# Substitutions in a minibinder against Blc

The target is the outer membrane lipoprotein Blc from Wohlfahrtiimonas.

Target sequence: MRALLKIFGVMGLLMIHHSTAWADNAAPVQSVKQFDVDRYLGTWYEIARLPNRFQKACVKGNQAHYEKIAHNIGVTNRCQMDNGEWKTAEAMAYPQNAIGSELKVSFLPKYLRWIPFTKGDYWVMRIDEDYQVALVGEPSREFLWILARTPTIDPAVIEDYLKTATEQGYDVRTMIIHE

Starting binder sequence: MTETEKLQVRLEELQAKYERIKKIEDESEKADEWEELADDLEELFLDLMEEEDRLEEEGEDLDLIEEVIAEFIALVQKVGRAMFMYYNTGADVD

Every structure here is a computed model, and every binding outcome is a prediction rather than a measurement.

## Ala31→Trp

Next to the starting design, the Ala31→Trp variant is predicted to bind far better. Ala31, in helix 2, has no steady contact with the target. The indole reaches target Ala57, Cys58, Cys79, Met81, Lys87, Thr88 and Ala89, and the tryptophan hydrogen-bonds to the Thr88 backbone. Covering this largely nonpolar patch probably drives the gain, although the pose also shifts: binder Ser28 and Met49 gain contacts while binder residues 87 to 89 lose some. This design becomes the parent.

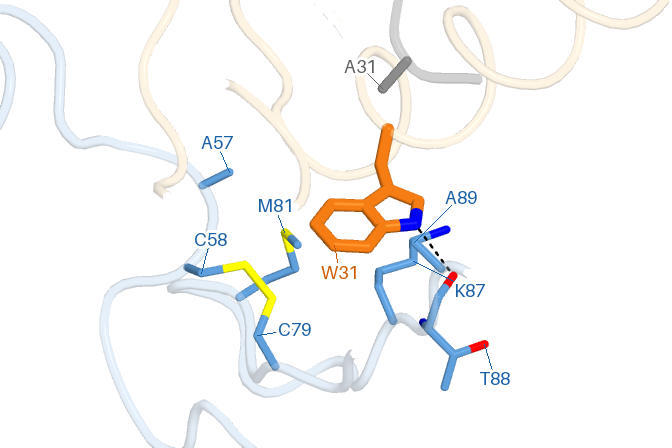
Ala31→Trp, with the old side chain gray, the new one orange, and target residues including Cys79, Met81 and Thr88 blue. Throughout, dashed lines are the polar contacts of just the one model drawn; some don't hold up in repeat predictions, and the text doesn't count them.

## Phe72→Leu

The Phe72→Leu design comes out about level with the parent in predicted binding. Phe72, in helix 3, rests against target Leu112, whereas leucine finds no lasting partner. The ring's contact therefore seems dispensable. The parent is unchanged.

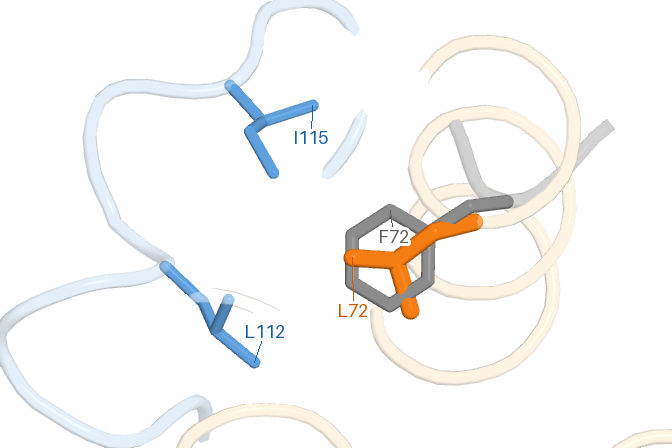
Phe72→Leu beside target Leu112 and Ile115.

## Ile69→Val

For Ile69→Val, modelled binding stays about the same. Ile69, in helix 3, touches target Ala3, Leu4 and Ile7. Valine, one carbon smaller, loses Ala3 but keeps the larger hydrophobic partners, which appears sufficient. The parent keeps Ile69.

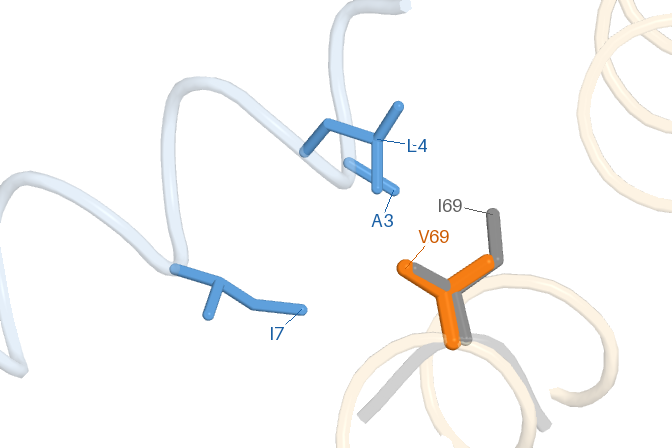
Ile69→Val with target Ala3, Leu4 and Ile7.

## Ala38→Val

The predicted effect of Ala38→Val is weaker binding. Both side chains sit against target Pro109 from helix 2, so the contacts alone do not explain the loss. Branched valine may crowd the site or suit the helix less well. Ala38 stays.

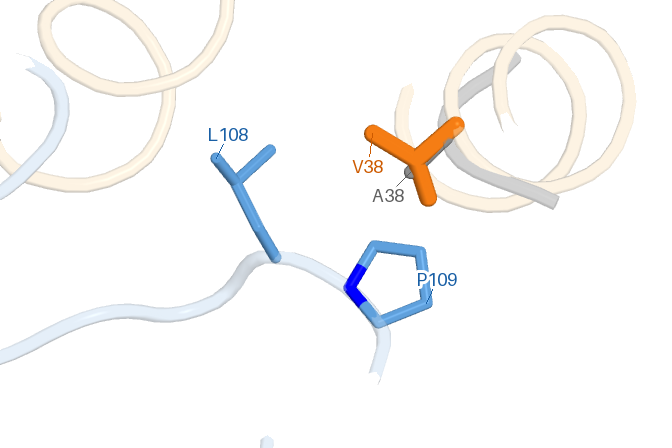
Ala38→Val next to target Leu108 and Pro109.

## Tyr87→Phe

With Tyr87→Phe introduced, the computed verdict is essentially no change. Either ring at this helix 3 position lies against target Ala89 and Phe107, and the phenylalanine backbone adds a hydrogen bond to target Asn77. The hydroxyl seems to contribute little in this parent. The substitution is not carried forward.

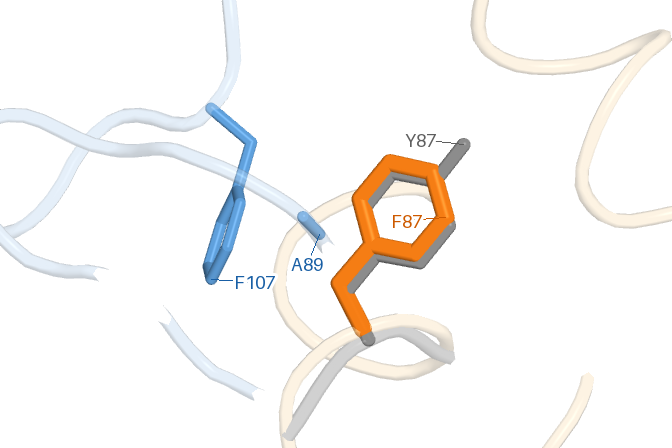
Tyr87→Phe with target Ala89 and Phe107.

## Phe72→Val

Compared with the parent, the Phe72→Val design is expected to bind about equally well. Like leucine, valine gives up the contact with target Leu112, again suggesting that binder position 72 does not need an aromatic ring. Phe72 is retained.

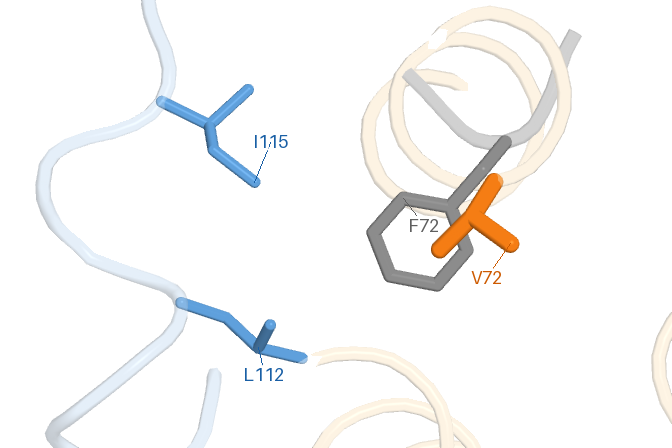
Phe72→Val near target Leu112 and Ile115.

## Gly90→Asn

The prediction for Gly90→Asn is much the same binding. Gly90, in the binder's C-terminal loop, only grazes target residues 54 to 57. Asparagine lies instead near target Glu46, Asn77 and Trp145, but just as loosely, so neither residue seems to anchor the loop. The parent stands.

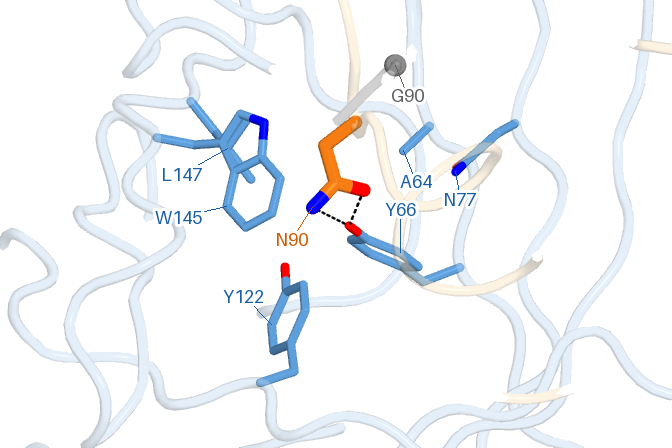
Gly90→Asn, with the old binder laid onto the new pose, near target Asn77, Trp145 and Leu147.

## Met49→Glu

For Met49→Glu, predicted binding holds roughly steady. Met49, in helix 2, meets target Leu4, while glutamate meets target Met1. Tolerance of a charge suggests that this position is partly exposed to solvent. Met49 stays.

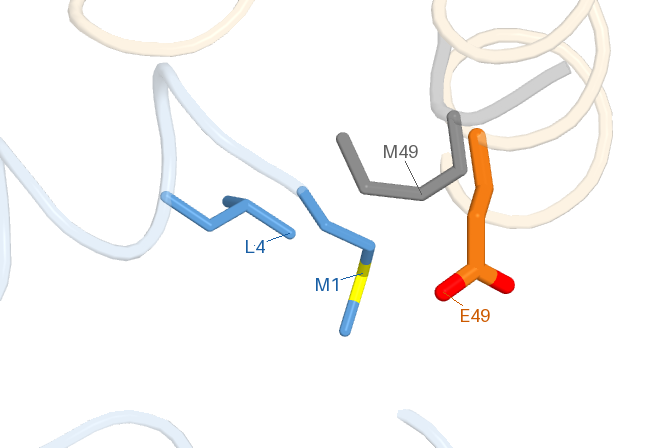
Met49→Glu beside target Met1 and Leu4.

## Glu27→Arg

The expected effect of Glu27→Arg is stronger binding. Glu27, in helix 2, lies against target Lys56 and Ala57. Arginine keeps both, hydrogen-bonds to the Lys56 backbone and forms a salt bridge with target Asp82. Its long, positive side chain plausibly suits an acidic partner that glutamate would repel.

Elsewhere, the backbones of binder Tyr87 and Asn88 gain hydrogen bonds to target Asn62, binder Met85 moves from target Phe143 to Pro51, and binder Trp31 loses target Cys58. This design, carrying Arg27 and Trp31, becomes the parent.

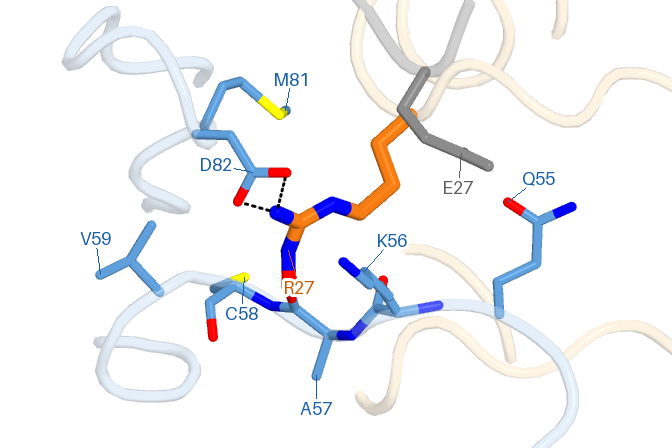
Glu27→Arg among target residues including Lys56, Ala57 and Asp82.

## Asp32→Ser

When Asp32→Ser is introduced, the modelled verdict is little change. In helix 2, the salt bridge from Asp32 to target Lys87 becomes a hydrogen bond from serine. A neutral polar partner apparently serves this lysine about as well. The parent keeps Asp32.

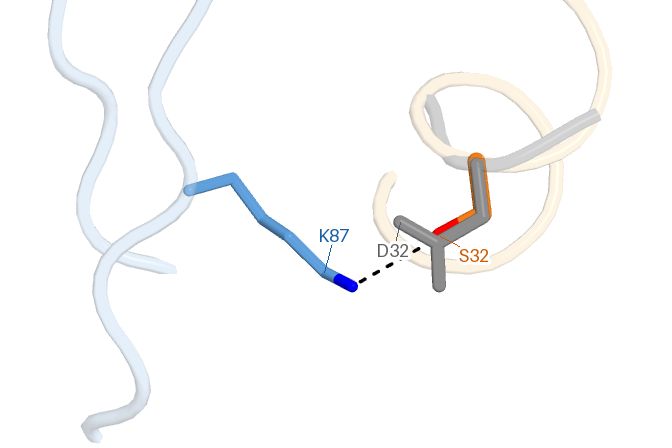
Asp32→Ser with target Lys87.

## Asp92→Tyr

Next to the parent, the Asp92→Tyr design is predicted to bind worse. Asp92, in the terminal loop, only brushes target Phe54 and Gln55, whereas tyrosine settles against target Glu46 and His178. Meanwhile binder Trp31 loses its hydrogen bond to target Thr88, and binder Met85 leaves target Pro51. The ring's new site may come at the expense of more useful contacts. Asp92 stays.

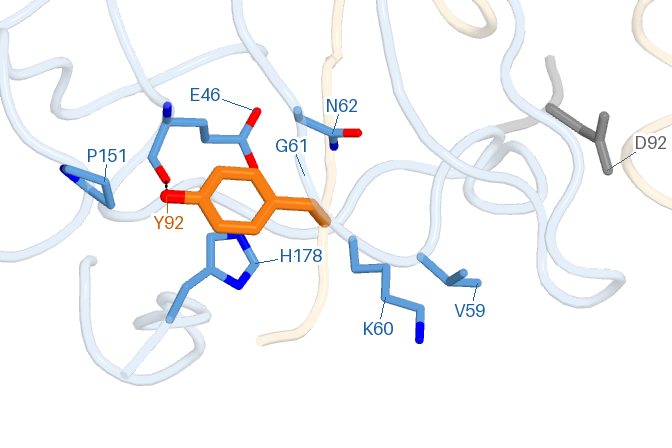
Asp92→Tyr, with the old binder overlaid on the new pose, near target Glu46 and His178.

## Tyr87→Phe on the Arg27 parent

This time, Tyr87→Phe comes out worse in predicted binding. The ring still meets target Ala89 and Phe107, but the backbones of binder residues 87 and 88 lose their hydrogen bonds to target Asn62, and binder Met85 and Thr89 leave target Pro51. The Asn62 bonds arrived with Arg27, which may explain why the same substitution was neutral in the earlier parent. Tyr87 is retained.

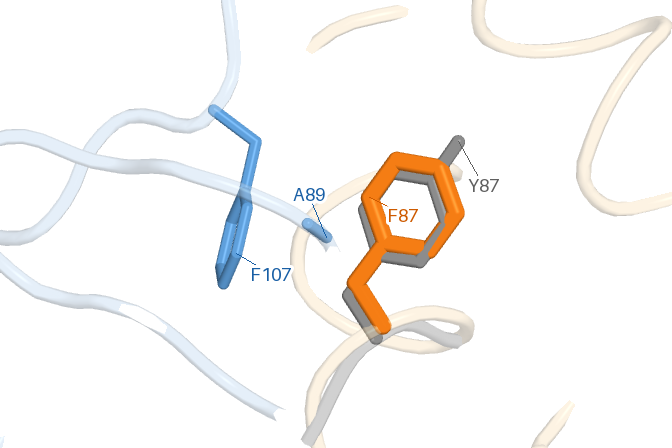
Tyr87→Phe alongside target Ala89 and Phe107.

## Trp31→Gln

For Trp31→Gln, computed binding deteriorates sharply. Glutamine preserves the hydrogen bond to the target Thr88 backbone and the contact with target Lys87, but no longer covers target Cys79, Met81 or Ala89. This points to the broad indole surface, more than the hydrogen bond, as tryptophan's main contribution. Trp31 stays.

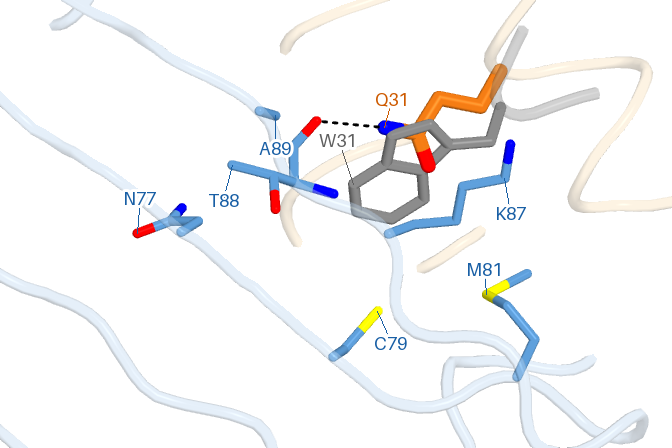
Trp31→Gln with target Cys79, Met81, Lys87, Thr88 and Ala89.

## Ala91→Gly

The predicted effect of Ala91→Gly is that binding weakens. Ala91, in the terminal loop, rests on target Pro51, while glycine only skims target Asn52 and Gln55. Binder Met85 also leaves Pro51, and the hydrogen bonds to target Asn62 disappear. Removing the methyl probably costs packing and loosens the loop. The parent keeps Ala91.

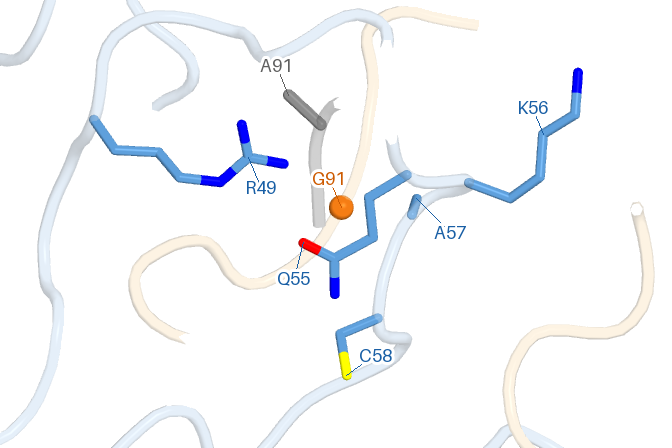
Ala91→Gly, with the old binder laid onto the new pose, near target Arg49, Gln55 and Lys56.

## Ile73→Met

With Ile73→Met in place, the computed verdict is no real change. Ile73, in helix 3, contacts target Ile7 and Ile115. Methionine keeps Ile115 and trades Ile7 for target Trp114, seemingly an even exchange of hydrophobic partners. The parent is unchanged.

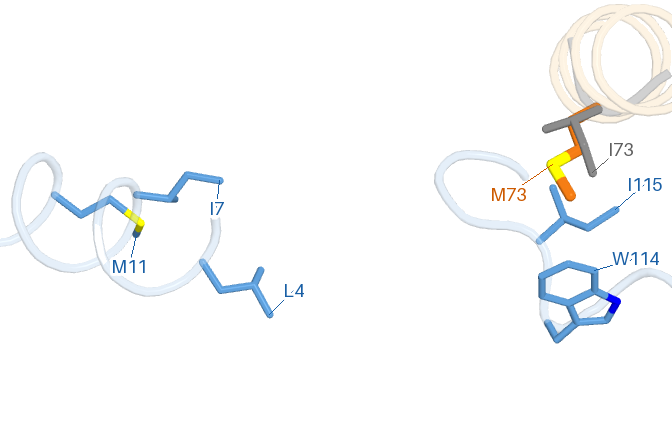
Ile73→Met among target Ile7, Trp114 and Ile115.

## Asp92→Asn

Relative to the parent, the Asp92→Asn design is expected to bind worse. Asparagine leaves the vicinity of target Phe54 and Gln55 for target His178. The hydrogen bonds to target Asn62 are lost, as is the contact of binder Met85 with target Pro51. Both neutral replacements move toward His178, so the aspartate's charge may help position the loop despite its scant contact. Asp92 is retained.

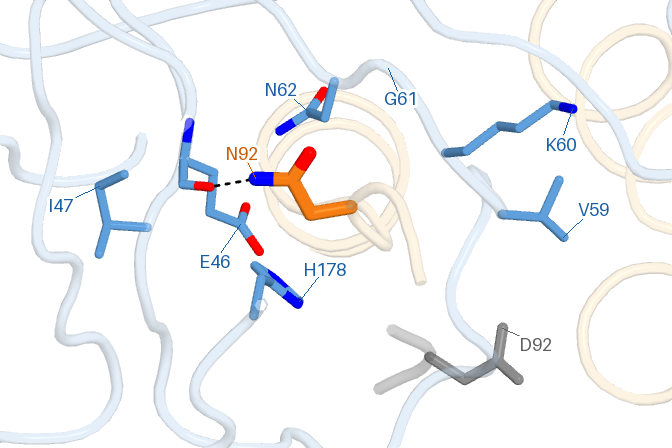
Asp92→Asn, with the old binder overlaid on the new pose, near target Glu46, Asn62 and His178.

## Ser28→Asp

The prediction for Ser28→Asp is poorer binding. Ser28, in helix 2, touches target Met81. Aspartate meets target Ala57 and Lys87 instead, and neighbouring binder Arg27 loses its hold on target Lys56 and Ala57. The larger, charged side chain may displace or divert the arginine. Ser28 stays.

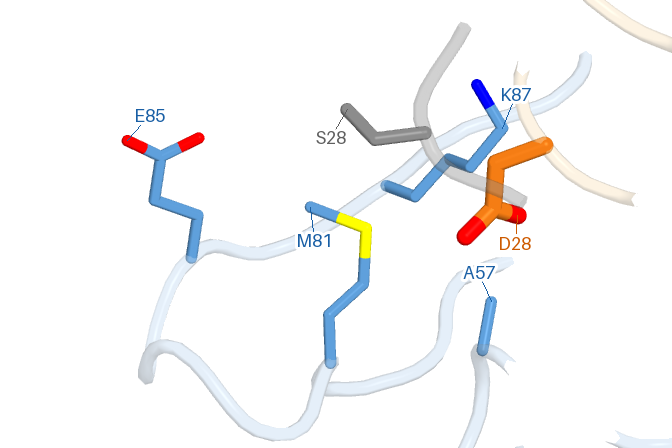
Ser28→Asp with target Ala57, Met81, Glu85 and Lys87.

## Phe84→Arg

For Phe84→Arg, modelled binding falls steeply. Phe84, in helix 3, nestles against target Val105, Gly120 and Phe143, whereas arginine hardly reaches target Lys119 and Gly120. Binder Trp31 also loses its hydrogen bond to target Thr88. A charged group is probably a poor match for this nonpolar site, and losing the ring may unsettle the wider interface. The parent keeps Phe84.

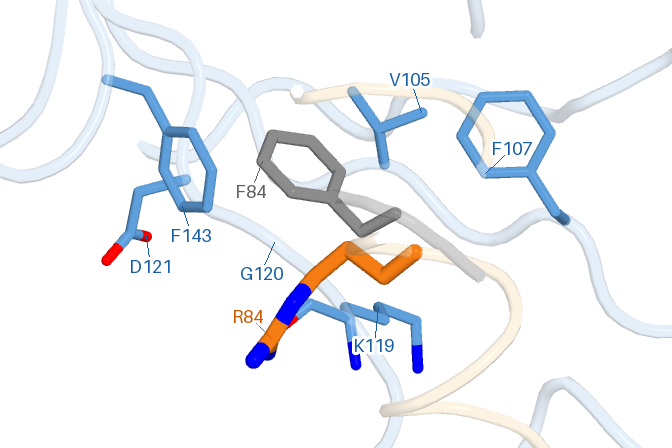
Phe84→Arg near target Val105, Lys119, Gly120 and Phe143.

## The design with Glu27→Arg and Ala31→Trp

The best design carries Glu27→Arg and Ala31→Trp. It is predicted to bind far better than the starting design, and its interface is modelled with confidence.

Final binder sequence: MTETEKLQVRLEELQAKYERIKKIEDRSEKWDEWEELADDLEELFLDLMEEEDRLEEEGEDLDLIEEVIAEFIALVQKVGRAMFMYYNTGADVD

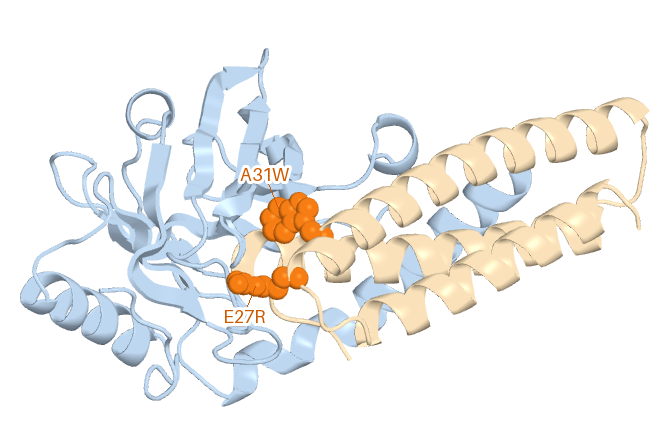
The whole final complex, with the target pale blue, the binder pale orange, and binder Arg27 and Trp31 as orange spheres.

## What this target wants from a binder

The predictions favor, above all, large aromatic side chains on two mostly nonpolar patches: binder Trp31 over target Cys79, Met81 and Ala89, and binder Phe84 against target Val105, Gly120 and Phe143. They also favor arginine at binder position 27, within reach of target Asp82 and the Lys56 backbone, with a small serine beside it at 28.

With Arg27 present, the models prefer binder Tyr87, Ala91 and Asp92, which appear to hold the binder's C-terminal region against target Pro51 and Asn62. Binder Glu42, Phe45, Val76 and Gln77 line target residues 109 to 118, although no substitution tests their importance. Binder positions 32, 49, 69, 72, 73 and 90 tolerate the replacements tried.

The predictions argue most strongly against trading the aromatic anchors for polar residues, as with glutamine at binder position 31 or arginine at 84. They also disfavor aspartate at 28, valine at 38, glycine at 91, tyrosine or asparagine at 92 and, alongside Arg27, phenylalanine at 87.